A methionine on a helix of the target, a TonB C-terminal domain-containing protein from Flavobacterium, sits surrounded by leucines and phenylalanines from a 65-residue minibinder. Every structure and binding effect described here is computed, not measured.

Target: MLKKFLFSVVFSMAFTMACIAQETETVQNPTSVAENAVAVFPKFQGGDHKLSLNKYAMKHYVIPNGFQGKGVLIVDFTIDTKGKVKNIRVINDLGYGSAESAIKLLKKMPRWTPAYNAKGEPIEFINQLKITMSNLSQPVQH

Starting binder: QLEKYFDEMDGYPNAEVDFEDPDGNRYRLEKNRLSPRRVRLRLYIVERDGRQYLLEFEFEDPAPQ

That methionine is Met58. Beside it, the binder's first helix forms salt bridges with target Lys55 and Lys59, while its fourth strand pairs, backbone to backbone, with the target from Thr132 to Ser137. Each step alters the template, meaning the best design so far.

Does asparagine in place of Tyr53 make this a better or a worse binder?

Prediction: Neither; it stays comparable. On the fourth strand, tyrosine rests against target Ile63, Phe67 and Asn135. Asparagine keeps Ile63, loses Phe67 and hydrogen-bonds to Asn135, perhaps an even trade. The template keeps tyrosine.

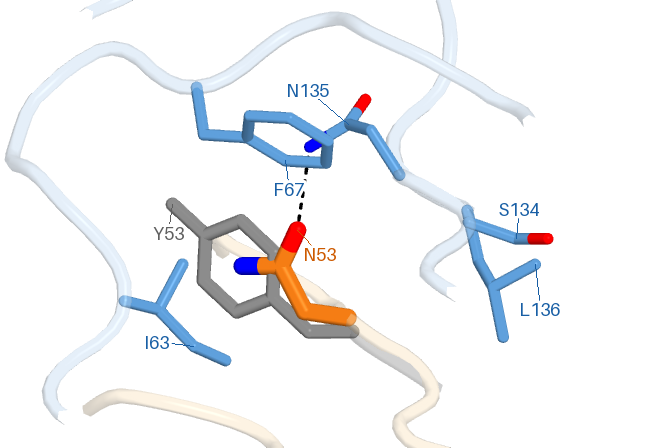
Asparagine (orange) in place of Tyr53 (gray), with target residues including Ile63, Phe67 and Asn135 in blue. Throughout, dashed lines are the polar contacts of just the one model drawn; the discussion ignores those that don't recur across predictions.

Would tyrosine in place of Leu43, with asparagines in place of Arg51 and Glu56, hurt how this binder sticks?

Prediction: Yes, it should hurt. Tyr43 still meets target Met58, and Asn51 hydrogen-bonds to target Asn135, but the binder shifts. Its Leu2 leaves Met58, and its Gln52 loses a backbone bond to target Ser137. No single substitution can be blamed.

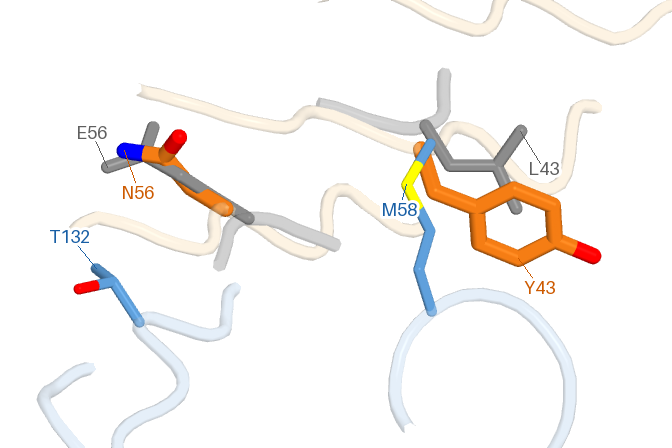
Asparagine in place of Glu56 and tyrosine in place of Leu43, by target Thr132 and Met58, with the old binder overlaid on the new pose.

Would leucine in place of Phe59 give a stronger or a weaker candidate?

Prediction: Neither; it seems equivalent. This fourth-strand position still touches target Leu51 and now reaches Asn54, so a smaller hydrophobic side chain apparently suffices. The template is unchanged.

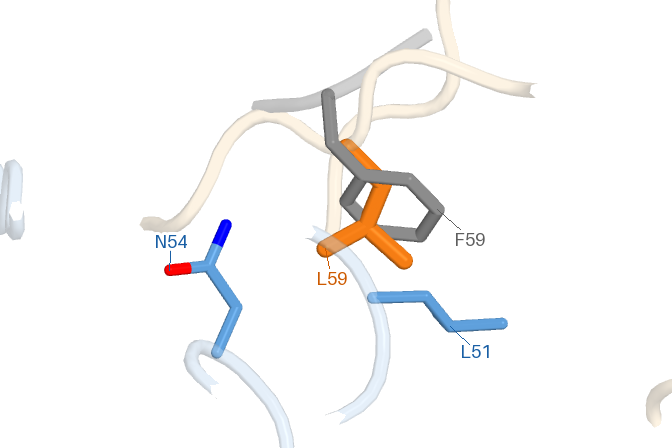
Leucine in place of Phe59, by target Leu51 and Asn54.

What affinity change is expected from tyrosine in place of Glu3, valine in place of Leu54 and tryptophan in place of Phe57?

Prediction: A large decrease. The variant cannot be placed reliably on the target, so its contacts are unknown. It gives up the charge that paired with target Lys59, and tryptophan may crowd the space among target Asn54, Ala57, Met58 and Ile131.

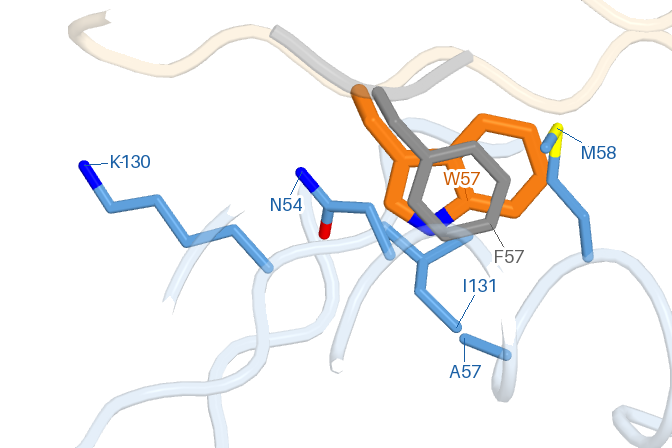
Tryptophan in place of Phe57, with target Asn54, Ala57, Met58 and Ile131.

Is the binder better or worse with leucine in place of Phe6, tyrosine in place of Leu54 and glutamine in place of Phe57?

Prediction: Worse. Tyr54 preserves the strand pairing. Gln57 hydrogen-bonds to target Asn54 and the Lys130 backbone, but loses Ala57 and Ile131. Binder positions 6, 29 and 41 all leave target Met58, suggesting that the new polar bonds cannot repay the combined loss of packing.

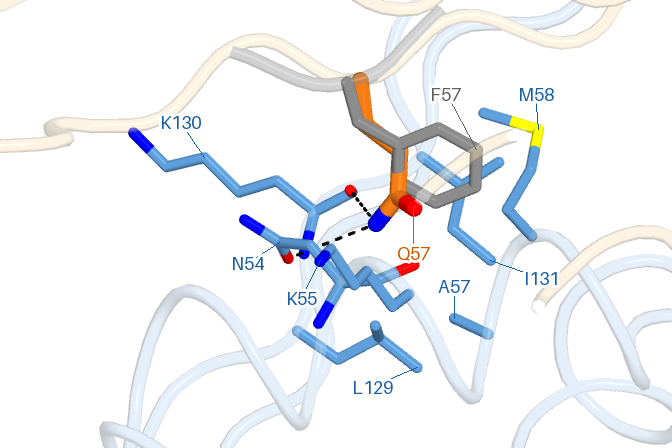
Glutamine in place of Phe57, with target Asn54, Met58, Lys130 and Ile131.

Would glutamine in place of Phe59 hurt binding?

Prediction: No, it should help, actually. The binder shifts, and glutamine lies against target Lys50 as well as Leu51. That wider reach may contribute, although leucine also gains a neighbor here without benefit. This variant becomes the template.

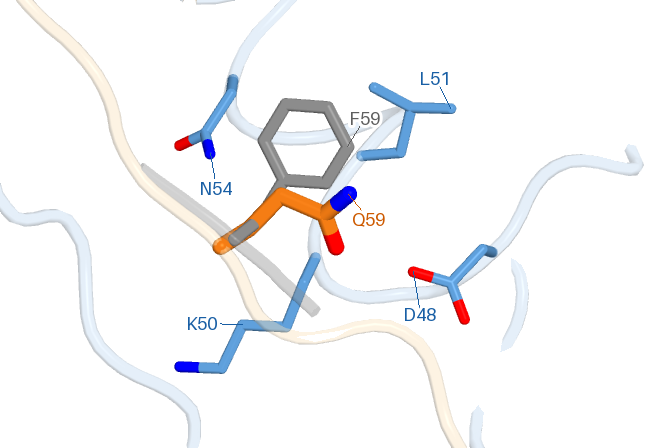
Glutamine in place of Phe59, by target Lys50 and Leu51, with the old binder overlaid on the new pose.

Would glutamine in place of Glu56 make a stronger or a weaker candidate?

Prediction: Neither, it seems. The pose moves, but either residue on this strand leans on target Thr132 and bonds to its backbone. Glutamate stays.

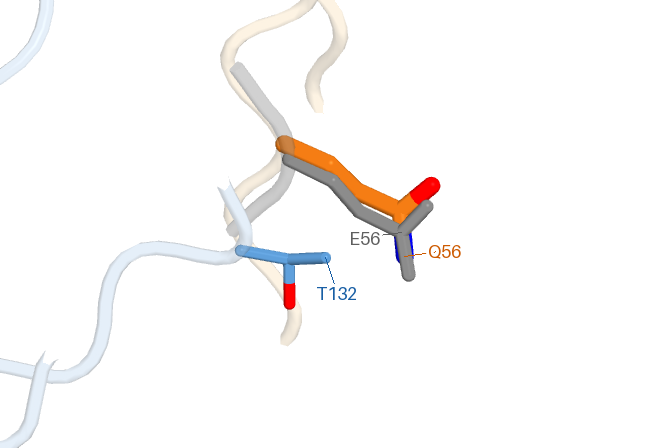
Glutamine in place of Glu56, by target Thr132.

What is the expected affinity change for aspartate in place of Glu60?

Prediction: An increase. Glutamate, at the end of the fourth strand, has no steady partner, and aspartate only grazes target Asp48 and Leu51. The benefit may be indirect: the binder resettles, bringing its Gln59 against target Asn54 and its Asp61 against Leu51. Asp60 joins the template.

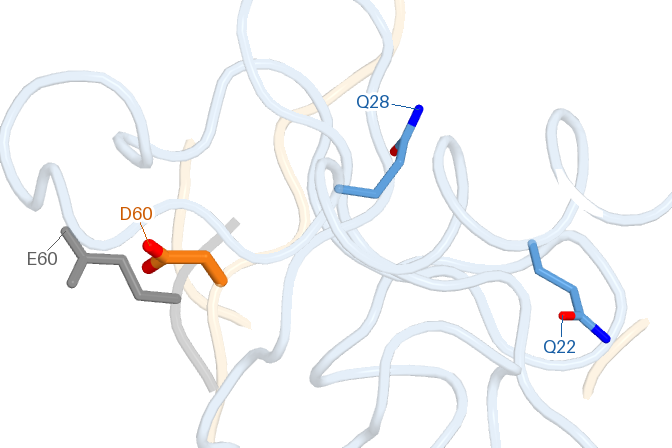
Aspartate in place of Glu60, with target Gln22 and Gln28.

Does tyrosine in place of the binder's Asp61 make it better or worse?

Prediction: A worse binder. This loop position trades target Leu51 for contact with Asp48 and Lys50, including a hydrogen bond to Asp48, and the pose changes. These contacts do not readily explain the decline.

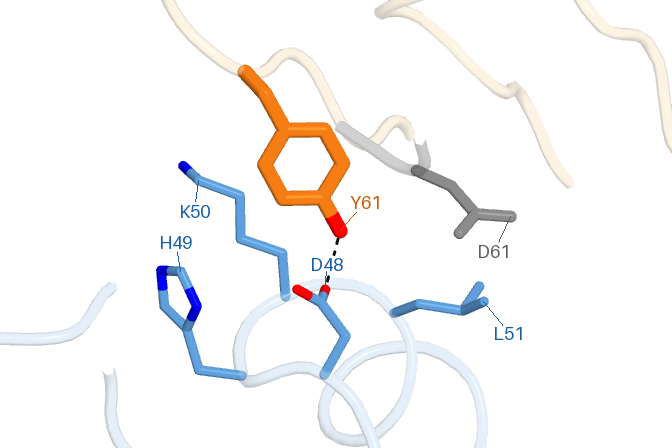
Tyrosine in place of Asp61, by target Asp48, Lys50 and Leu51, with the old binder overlaid on the new pose.

With Asp60 now present, would glutamine in place of Glu56 hurt?

Prediction: Yes, it is expected to. Glutamine keeps the backbone bond to target Thr132 and adds packing there, but binder Gln59 loses its packing against target Asn54, and Asp61 leaves target Leu51. The cost of a substitution evidently depends on the template.

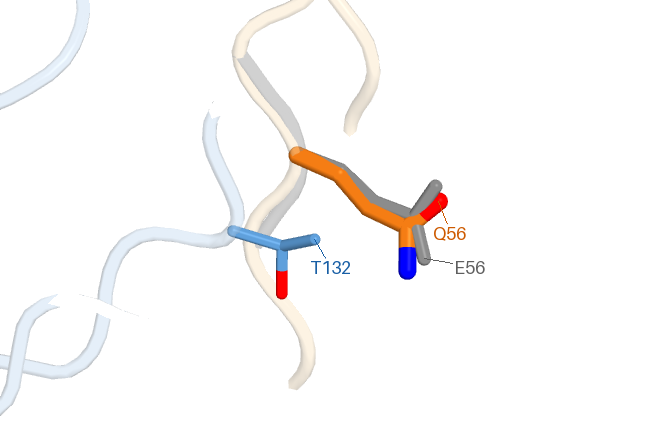
Glutamine in place of Glu56, next to target Thr132.

Would leucine in place of Glu56 give a stronger or a weaker candidate?

Prediction: Much weaker, it seems. The bond to target Thr132 survives, but the binder shifts. Its Leu41 meets target Met58 and its Asp60 pairs with target Lys130, while its Gln59 and Asp61 release target Asn54 and Leu51. Those losses may outweigh the gains.

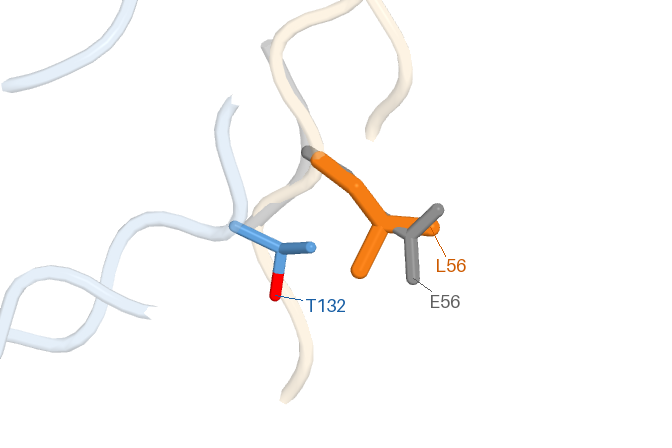
Leucine in place of Glu56, by target Thr132, with the old binder overlaid on the new pose.

What affinity change should we expect from histidine in place of Glu56?

Prediction: A large decrease. The pose moves, yet histidine keeps the backbone bond and rests on target Thr132, so the contacts offer little explanation. Glutamate's negative charge may help position this template on a lysine-rich surface.

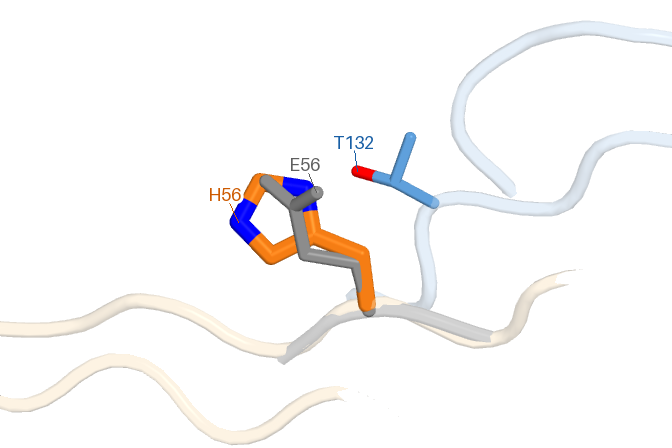
Histidine in place of Glu56, by target Thr132, with the old binder overlaid on the new pose.

Does aspartate in place of Phe6 yield a better or a worse binder?

Prediction: A far worse one. On the first helix, phenylalanine covers target Lys55 and Met58. Aspartate forms a salt bridge with the lysine but abandons the methionine, and binder Gln59 and Asp61 lose target Asn54 and Leu51. A charge pair seems poor compensation for hydrophobic cover.

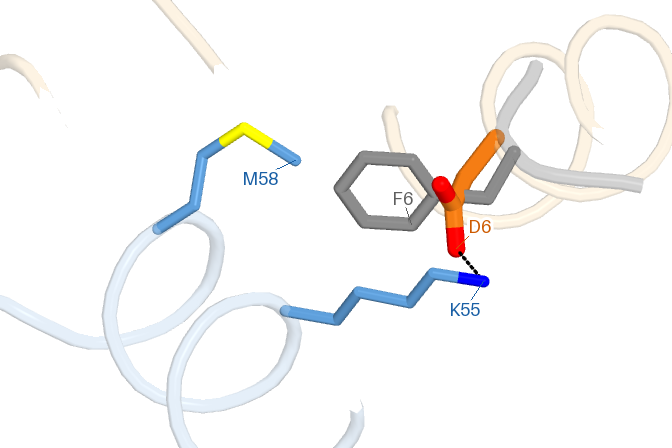
Aspartate in place of Phe6, by target Lys55 and Met58.

Would leucine in place of Phe6, phenylalanine in place of Gln59 and tyrosine in place of Asp61 together hurt binding?

Prediction: No, they should help. Leu6 keeps target Lys55 and Met58, and binder Asp7 gains a salt bridge to Lys55. Phe59 gives up a hydrogen bond but still lies against target Lys50, Leu51 and Asn54, while the new tyrosine touches Asp48 and Leu51. That tyrosine is unfavorable alone, so its surroundings probably matter, though no one substitution can take the credit. All three enter the template.

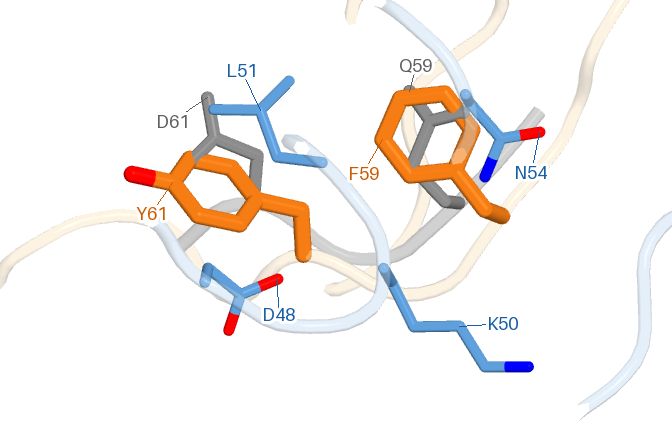
Phenylalanine in place of Gln59 and tyrosine in place of Asp61, by target Asp48, Lys50, Leu51 and Asn54.

On this template, is the candidate stronger or weaker with glutamine in place of Glu56?

Prediction: Weaker, it seems. The backbone bond and packing at target Thr132 are unchanged. Since the two side chains are similar in size, the lost charge is a plausible cause.

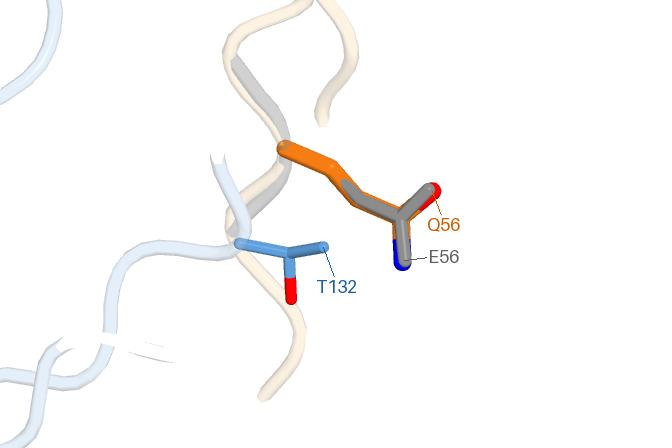
Glutamine in place of Glu56, by target Thr132, with the old binder overlaid on the new pose.

What is the expected affinity change for asparagine in place of Asp7?

Prediction: None to speak of. The salt bridge from this helix position to target Lys55 becomes a hydrogen bond, perhaps enough because binder Asp10 also pairs with that lysine. Aspartate stays.

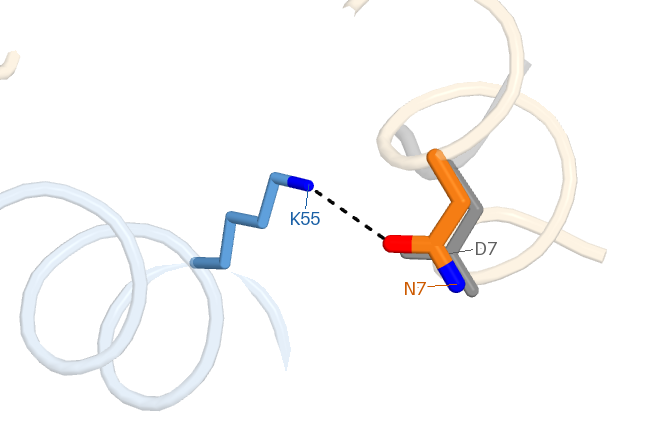
Asparagine in place of Asp7, by target Lys55.

The best design overall carries leucine in place of Phe6, aspartate in place of Glu60 and tyrosine in place of Asp61, with position 59 back at phenylalanine. It is predicted to be far better than the start, and its interface is modelled with confidence.

Final binder: QLEKYLDEMDGYPNAEVDFEDPDGNRYRLEKNRLSPRRVRLRLYIVERDGRQYLLEFEFDYPAPQ

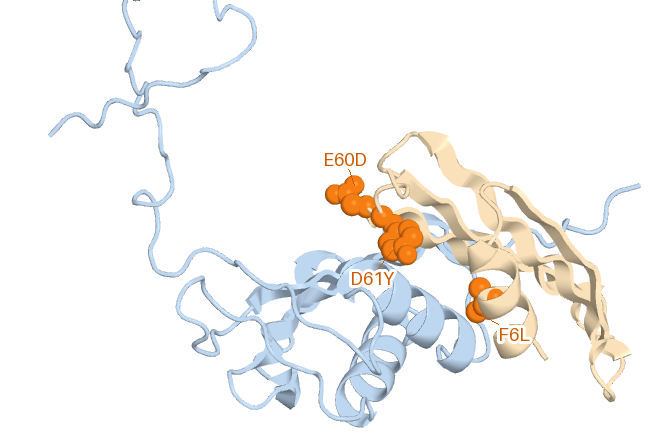
The final complex, with the target pale blue, the binder pale orange and side chains that differ from the start as orange spheres.

So what does this target want? The predictions favor a binder strand that pairs with the target backbone through positions 52, 54 and 56, with Leu55 and Phe57 against target Ile131. They also favor hydrophobic cover for target Met58, supplied by binder positions 2, 6, 29, 43 and 57, and acidic helix residues facing target Lys55 and Lys59.

On the binder, position 6 can be phenylalanine or, in suitable company, leucine, while positions 7 and 53 tolerate asparagine. Glutamate is preferred at 56 and aspartate at 60. Positions 59 and 61 are best judged together, since tyrosine at 61 is favored only in the variant that also has Phe59 and Leu6. The predictions argue against aspartate at 6, against leucine or histidine at 56 and, more tentatively because it is never changed alone, against replacing Phe57.